# Shaping a minibinder for the ribosomal silencing factor RsfS

How does a small protein cover a patch of oily and aromatic side chains while accommodating the charged groups among them? That is the problem posed by this site on RsfS from Gammaproteobacteria, where a sheet bearing leucines, a tryptophan and acidic residues meets a helical region rich in rings.

Target sequence: MNSEQLLELVTTALEDIKAQNIRTIDVRGKTTLADYMVIASGTSGRHVQSAAESVALEAKKAGIQPLGVEGQESQEWVLVDLNDVIVHVMLPETRDFYNLEKLWLAEEAADTEKAAPEDPSLERVRRLRG

Starting minibinder, 84 residues: GLRIAIPFVESFDKDGRRRARFFIYIGREDGEVEEAILAEVVSEEDIEEIKRLIEAYRNAPEEEKERLLEELIEAIREAEERSR

Here is the predicted structure of the unmutated complex.
Amino acid sequence: MNSEQLLELVTTALEDIKAQNIRTIDVRGKTTLADYMVIASGTSGRHVQSAAESVALEAKKAGIQPLGVEGQESQEWVLVDLNDVIVHVMLPETRDFYNLEKLWLAEEAADTEKAAPEDPSLERVRRLRG
Amino acid sequence: GLRIAIPFVESFDKDGRRRARFFIYIGREDGEVEEAILAEVVSEEDIEEIKRLIEAYRNAPEEEKERLLEELIEAIREAEERSR
């Protein structure tokens, strides 16, 4: 299964369990650890937990063993690491507080303004915008 | 205040060696998250040290949190470089 197929599996699982505001972000140009980030909201702490469990379960059924699940006891934020796809399921207020998609989407929007930096090893996300 | 999240996951590779993947999100002022540090660490000693620093950060008084965060970030960067 390639990362695009895994991305579709993840988003379908999230849609099926009624997760809200599902966003996918291509991070291949920003990190080497994954191809995509997926950020979604649950309407309650239990819904956050259930949505993350559904993603992990559907991945396992498709033969993709998650590398791990962080915050599974959390009712605010669960991370499911599927290697090529990193999934964040969050309460809306937690999602707004950290605003991760603005960080990643601003990097996408600003790539053409990134002057050719002399040192490629500075490829952590430095920007920024606020 | 400080806007920091340090989620991470642990797994084992095919040789039975531990690896950890860190997803650190940092806002350094009253603004939004401005920096992400994503790292993979494959040394058991480095993973345990980083986990110790995360716990120290979480339990520290507010006046020490920035110093401990800097120490944690440096430890992760050094460990990630050793993993390459």

All structures and binding outcomes here come from computation, with nothing measured. Mutations are always in the binder, and each design is compared with the current lead, the best one so far.

## The binder loop beside the target's helices

Would swapping the starting binder for the Glu32Asp and Val33Ile design improve binding?

Result: Yes, an improvement is predicted, and this becomes the current lead. The shorter Asp32 keeps the salt bridge to target Lys102. Ile33 rests on target Tyr98 as valine does, but gives up target Leu103. These contacts do not explain the gain, and neither mutation can be credited alone.

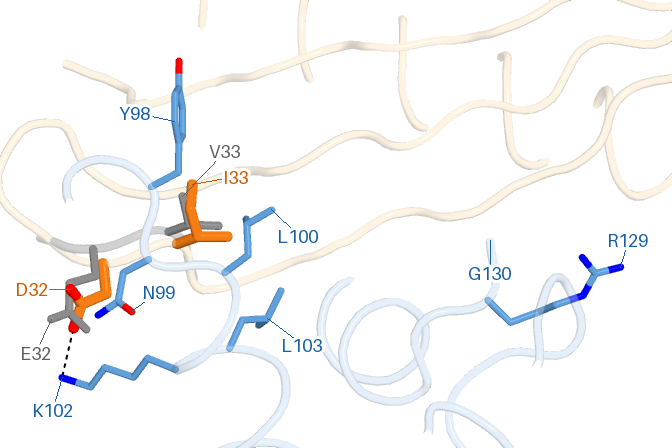
Val33Ile and Glu32Asp, with old side chains in gray, new ones in orange, and target residues including Tyr98, Lys102 and Leu103 in blue. Each close-up shows one of several predicted models, with close polar atoms joined by dashes; a bond that most other predictions lack is treated as absent in the text.

Could Phe8Tyr with Arg84Glu weaken the interaction?

Result: Unlikely; predicted binding stays similar, and the current lead stands. Either ring at position 8, on the binder's first strand, only grazes target Glu70. The terminal residue 84 has no lasting contact with either charge.

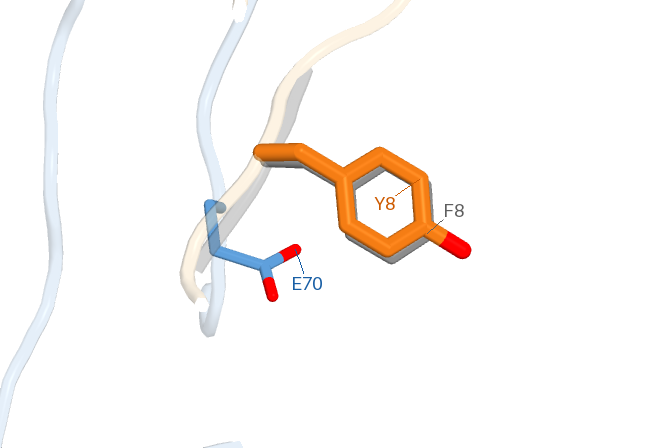
Phe8Tyr beside target Glu70.

What would you expect Asp32Ser and Ile33Leu to do to binding strength?

Result: Weaken it, according to the prediction. Serine gives up the salt bridge to target Lys102, and leucine leaves target Tyr98. The binder shifts, bringing its Gly31 and Glu34 against target Lys102, apparently without making up the loss.

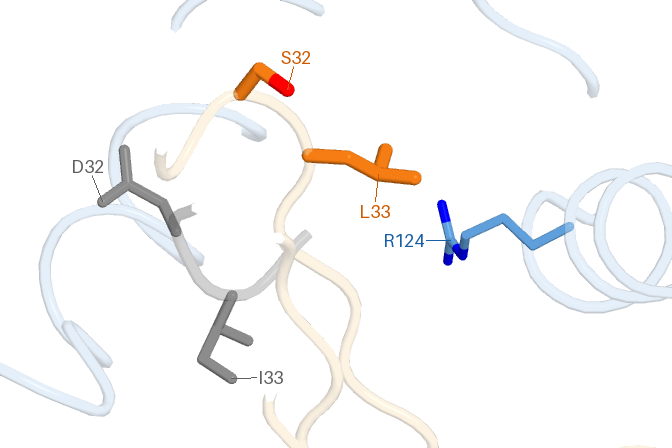
Ile33Leu and Asp32Ser with target Arg124, the old binder laid onto the new pose.

## The binder's strands and their surroundings

What do Phe23Ala and Glu34Trp do to affinity?

Result: They sharply reduce predicted affinity, and the binder cannot be placed reliably. In the current lead, Phe23 on the second strand covers target Leu79 and Ile86, while Glu34 on the third hardly reaches target Leu103. Removing a ring from that hydrophobic patch is a plausible cause, though the bulky tryptophan may contribute.

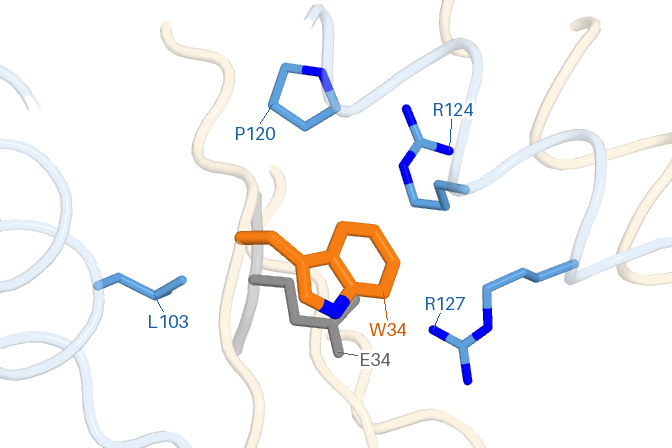
Glu34Trp with target Leu103, Pro120, Arg124 and Arg127.

Is Ala5Leu with Phe23Trp a neutral change for binding?

Result: No, it is predicted to be detrimental. Position 5 still meets target Trp77 and Tyr98, and position 23 still meets target Leu79 and Ile86. Some contacts form elsewhere, but binder Arg21 stops packing against target Leu33. The larger side chains may crowd a surface the smaller ones already cover.

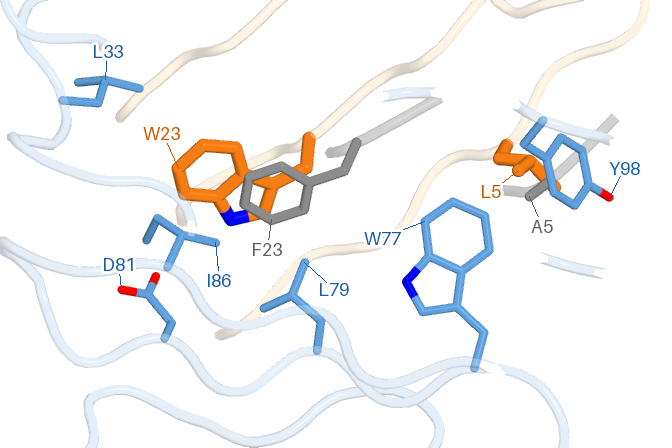
Phe23Trp and Ala5Leu with target Trp77, Leu79, Ile86 and Tyr98.

Would a design carrying Ser11Thr and Lys51Met improve on the current lead?

Result: No, it is a predicted setback. Threonine lies against target Leu67 just as serine does, and position 51, in the binder's first helix, stays off the interface. Binder Phe23 even gains target Leu33, so the contacts leave the decline unexplained.

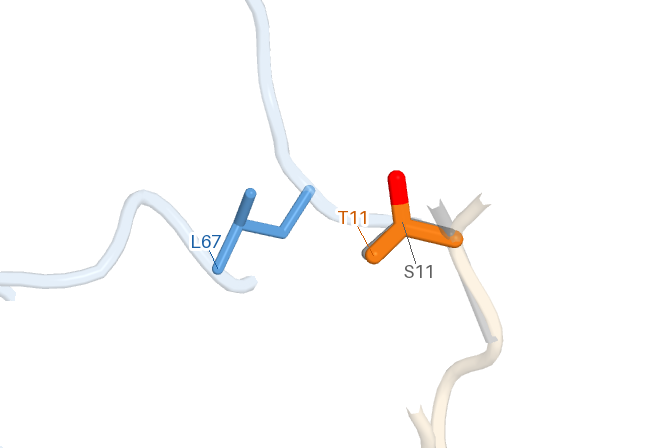
Ser11Thr beside target Leu67.

Could Ala5Pro, Ser11Arg and Arg19Lys together loosen the interaction?

Result: Yes, weaker binding is expected. Pro5 keeps target Trp77 and Tyr98, and Arg11 keeps target Leu67, but Lys19 lets go of that leucine. Binder Arg3 trades its hydrogen bond to the backbone of target Phe97 for one to target Tyr98. Proline lacks a backbone NH and may disturb the first strand, although its effect is not isolated.

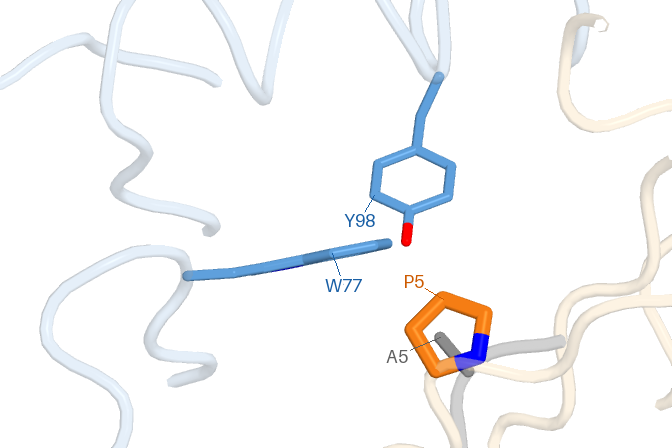
Ala5Pro with target Trp77 and Tyr98.

What, if anything, should Pro7Phe do to the strength of binding?

Result: It is predicted to strengthen it, and this design becomes the current lead. Proline reaches only target Leu79, whereas phenylalanine spans target Glu70, Trp77 and Leu79. The ring probably covers the sheet more fully, and phenylalanine also suits a strand better. The binder shifts, and its Ile33 leaves target Tyr98.

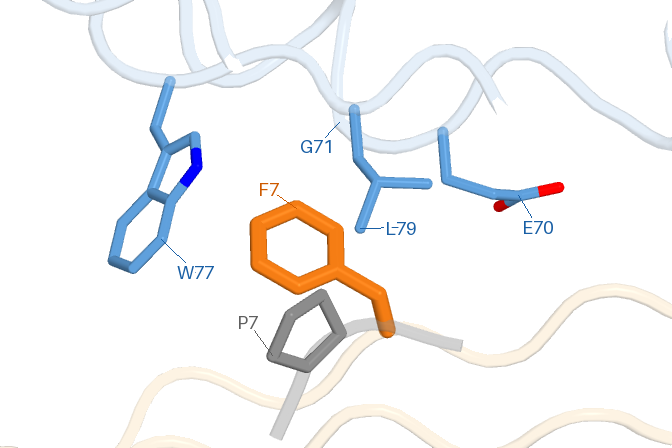
Pro7Phe with target Glu70, Gly71, Trp77 and Leu79.

What does Asp32Pro do to affinity for the target?

Result: It leaves computed affinity about the same, so the current lead stays. The loop gives up its salt bridge to target Lys102, and proline merely brushes target Phe97, Tyr98 and Asn99. In the shifted pose, binder Arg28 pairs with target Glu118, which may compensate.

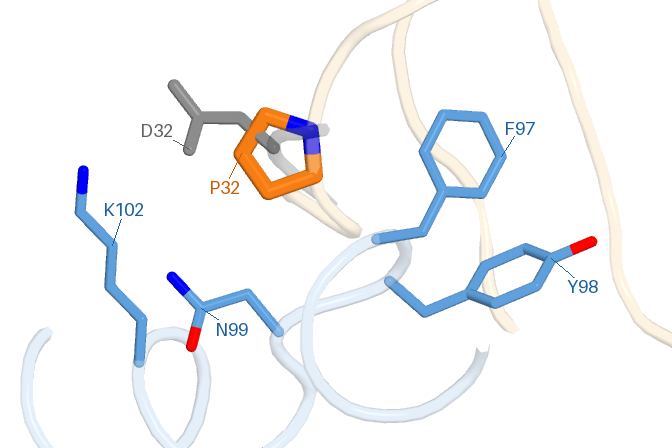
Asp32Pro with target Phe97, Tyr98, Asn99 and Lys102.

Are Arg21Leu, Leu38Val and Arg77Leu neutral as a group?

Result: No, they are predicted to be highly detrimental. Binder Arg21 forms a salt bridge with target Asp81 and hydrogen bonds to the backbone of target Leu33 and Asn83. Leucine can do neither, and settles on target Ile86 as the pose moves. Val38 keeps target Leu33 and Trp104 but loses target Thr31, while binder position 77 loses target Leu128. The missing polar network is a likely cause, though the mutations are not separated.

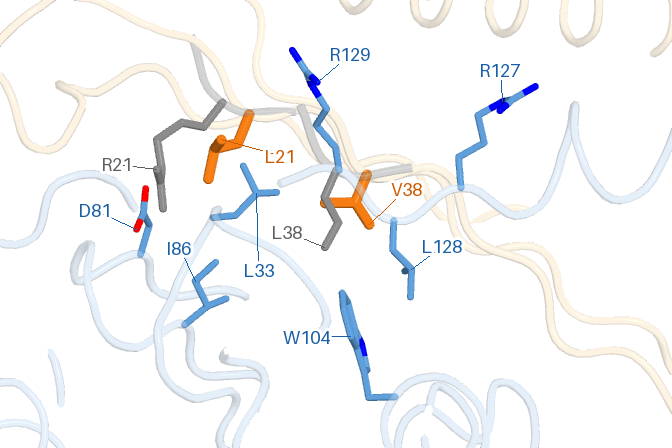
Arg21Leu and Leu38Val with target Leu33, Asp81, Ile86 and Trp104.

## The rim and the neighbouring sheet

Would adopting Ser11Thr, Arg28Glu and Ile37Val give a better binder?

Result: No, the prediction is a lateral move, and the mutations are not kept. Thr11 sits more firmly on target Leu67, Glu28 loses arginine's faint touch on target Phe97, and position 37 remains out of contact. In the adjusted pose, target Tyr98 gains binder Ile33 and loses binder Ala5, perhaps an even trade.

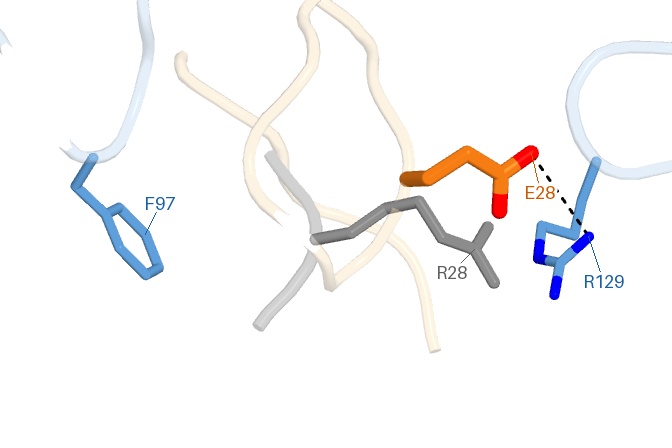
Arg28Glu with target Phe97 and Arg129.

Could Asp32Pro combined with Ser43Asn weaken the interaction?

Result: Unlikely; it is predicted to strengthen it, and both mutations enter the current lead. Pro32 again forfeits the salt bridge to target Lys102, while the shifted binder lays Leu2 against target Ser121 and Leu122. Since Asp32Pro alone is neutral, Asn43 appears to matter, by itself or with the proline. Loop position 43 has no lasting target contact, so its effect is presumably indirect.

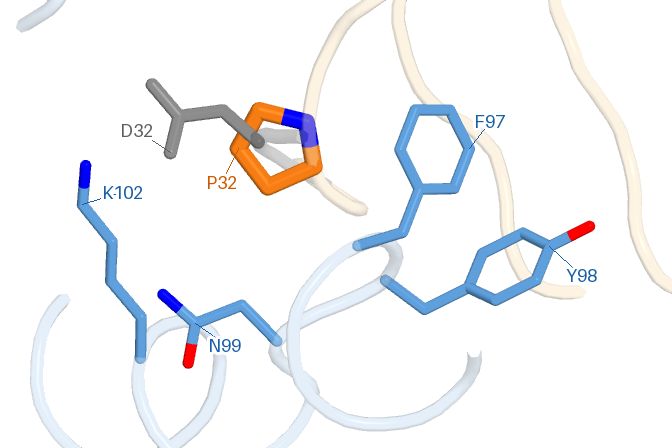
Asp32Pro near target Phe97, Tyr98, Asn99 and Lys102.

How would you expect Phe7Tyr, Arg28Trp and Asn43Ser to affect binding?

Result: They are predicted to weaken it greatly. Tyr7 keeps phenylalanine's partners and adds a hydrogen bond to the backbone of target Trp77. Trp28 loses arginine's hydrogen bond to the backbone of target Pro117. Position 43 stays off the target, but binder Leu2 parts from target Ser121 and Leu122. These rim losses may contribute, though no single mutation can be blamed.

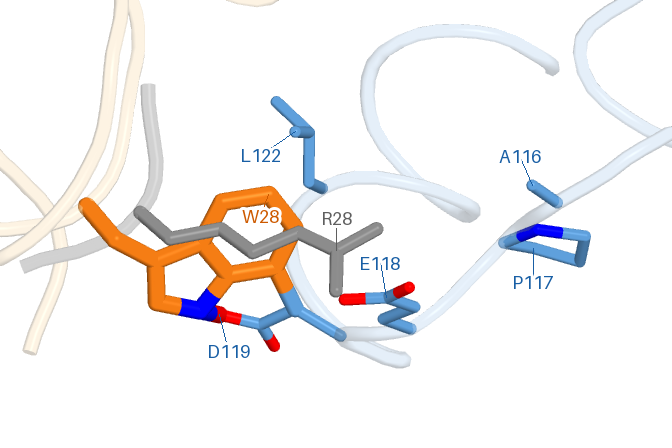
Arg28Trp with target Pro117, Glu118, Asp119 and Leu122.

What happens to affinity with Phe7Leu and Glu34Phe?

Result: Modelled affinity falls. Leu7 still reaches target Glu70, Trp77 and Leu79, though without a flat aromatic face. Phe34 only skims target Leu103, whereas glutamate rests on target Leu122 and forms a salt bridge with target Arg126. Either the lost ring or the lost charge could be responsible.

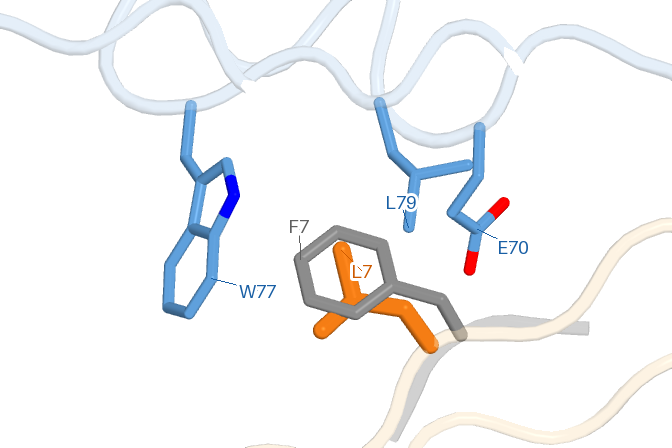
Phe7Leu with target Glu70, Trp77 and Leu79.

Is the pairing of Leu38Phe and Ile73Val neutral for binding?

Result: No, the computed effect is harmful. Phe38 retains target Thr31, Leu33 and Trp104 and adds target Met37. In the binder's second helix, the smaller Val73 loses target Val125 and Leu128, and other contacts with the target's tail also disappear. The ring may fit less well than leucine, or the losses along the tail may outweigh it.

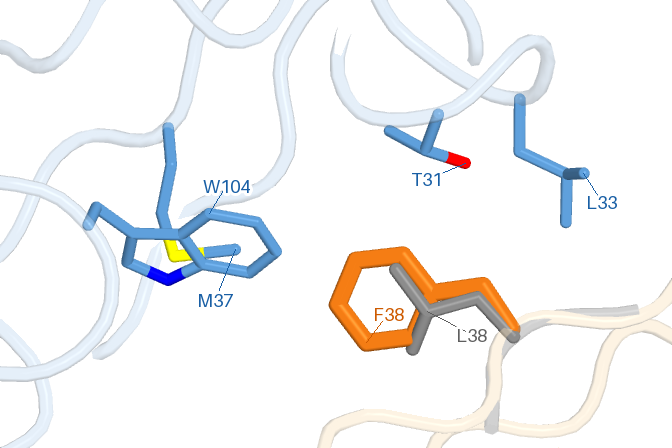
Leu38Phe with target Thr31, Leu33, Met37 and Trp104.

## The binder's first strand, loop and second helix

Would replacing the current lead with the Phe7Tyr and Ser11Thr design help?

Result: No, a setback is predicted. Tyr7 again bonds to the backbone of target Trp77, and Thr11 makes fuller contact with target Leu67. Burying a hydroxyl may cost more than its hydrogen bond returns, but threonine could share the responsibility.

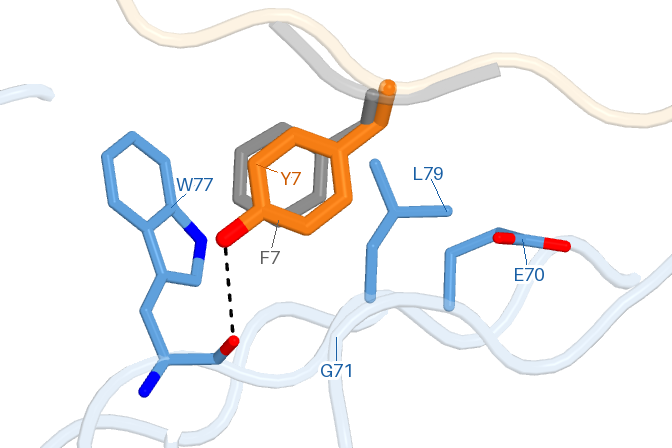
Phe7Tyr with target Glu70, Gly71, Trp77 and Leu79.

Could Glu63Ser weaken the hold on the target?

Result: Unlikely; binding is expected to stay similar, and the current lead is retained. Neither side chain at this position in the second helix engages the target, which fits the lack of effect.

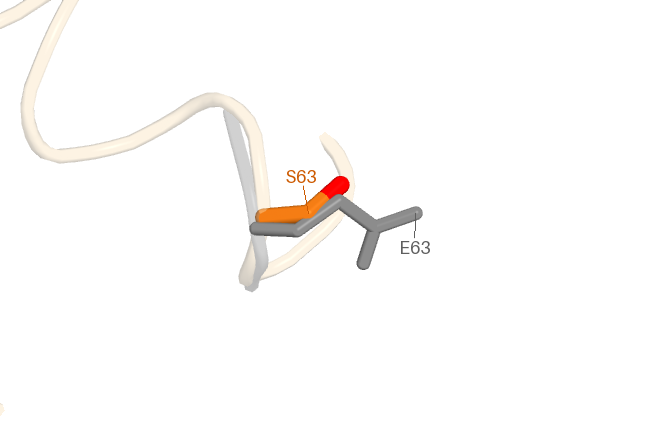
Glu63Ser, with no target residue close enough to be drawn.

What would you expect from Glu10Ile, Asp13Glu and Asp30Gly?

Result: Stronger predicted binding, and the design becomes the current lead. Glu10 scarcely meets target Leu67, but Ile10 nestles against target Leu67, Gly68, Val69, Glu70, Leu79 and Asp81. Position 13 stays out of contact, and position 30 still only grazes target Phe97.

The pose shifts, bringing binder Ile6 onto target Trp77 and Tyr98, and binder Phe8 onto target Glu70. An oily, strand-favoring residue probably suits this patch of leucines and acids better than another acid, though Glu10Ile is not tested alone.

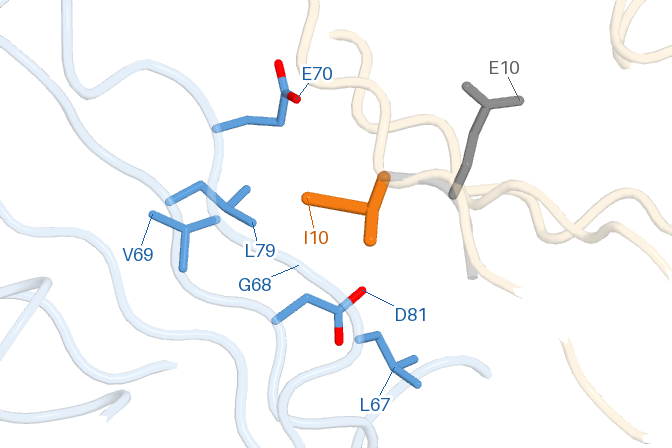
Glu10Ile with target Leu67, Gly68, Val69, Glu70, Leu79 and Asp81.

What do Ile33Lys and Arg77Phe do to affinity?

Result: They greatly reduce predicted affinity. In the current lead, Ile33 lies against target Tyr98, and their backbones share a hydrogen bond. Lys33 loses both interactions and only brushes target Lys114. Binder position 77 has no stable contact either way. The binder moves, and its Ile6 and Phe8 lose their newly gained partners. A charge at position 33 may unseat the loop, although Phe77 could act indirectly through the binder's helix.

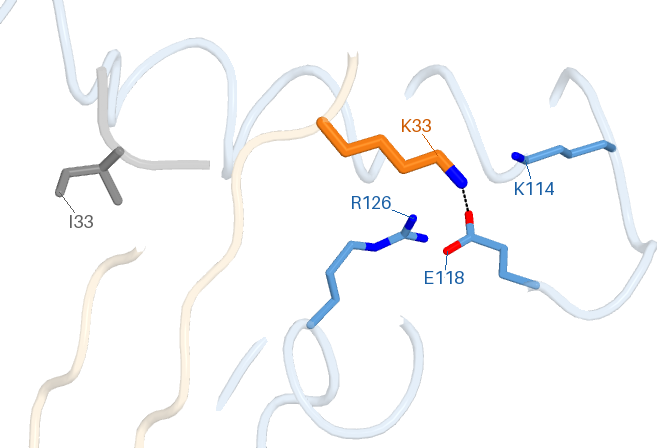
Ile33Lys with target Lys114, Glu118 and Arg126, the old binder laid onto the new pose.

## The interface as a whole

The best design is the one that adds Glu10Ile, Asp13Glu and Asp30Gly. Relative to the start it also carries Pro7Phe, Glu32Pro, Val33Ile and Ser43Asn. It is predicted to bind far better than the starting binder, with a confidently modelled interface.

Final sequence: GLRIAIFFVISFEKDGRRRARFFIYIGREGGPIEEAILAEVVNEEDIEEIKRLIEAYRNAPEEEKERLLEELIEAIREAEERSR

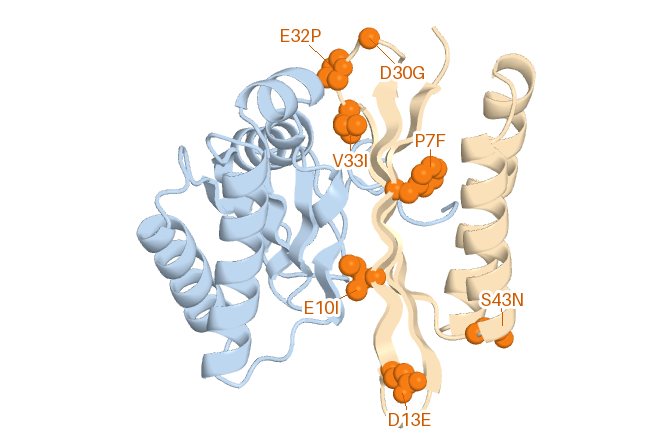
The final complex, with the target in pale blue, the binder in pale orange and side chains that differ from the start as orange spheres.

The predictions favor a hydrophobic first strand laid across the target's sheet. Binder Ile6 and Phe8 meet target Trp77, Ile10 covers the stretch from target Leu67 to Glu70, and Phe12 rests on target Leu67. Binder Phe7 helps when introduced but is not among the final contacts, so a residue's role needs rechecking whenever the pose moves.

On the second strand, the favored design has arginine at 21 to pair with target Asp81 and bond to the nearby backbone. Phenylalanine at 23 covers target Leu79 and Ile86, and tyrosine at 25 packs among the target's aromatic rings while hydrogen bonding to target His88. At the edges, nonpolar residues complete the surface: binder Pro32 and Ile33 against target Tyr98, and binder Ala36 and Leu38 against target Trp104.

The warnings come from combined mutations and are therefore tentative. The predictions disfavor designs that replace binder Arg21 with leucine, shrink or enlarge Phe23, put lysine or leucine at 33, change Phe7 to tyrosine or leucine, or swap Leu38 for valine or phenylalanine. Overall, they favor closely fitted hydrophobic side chains around a preserved arginine partner for target Asp81.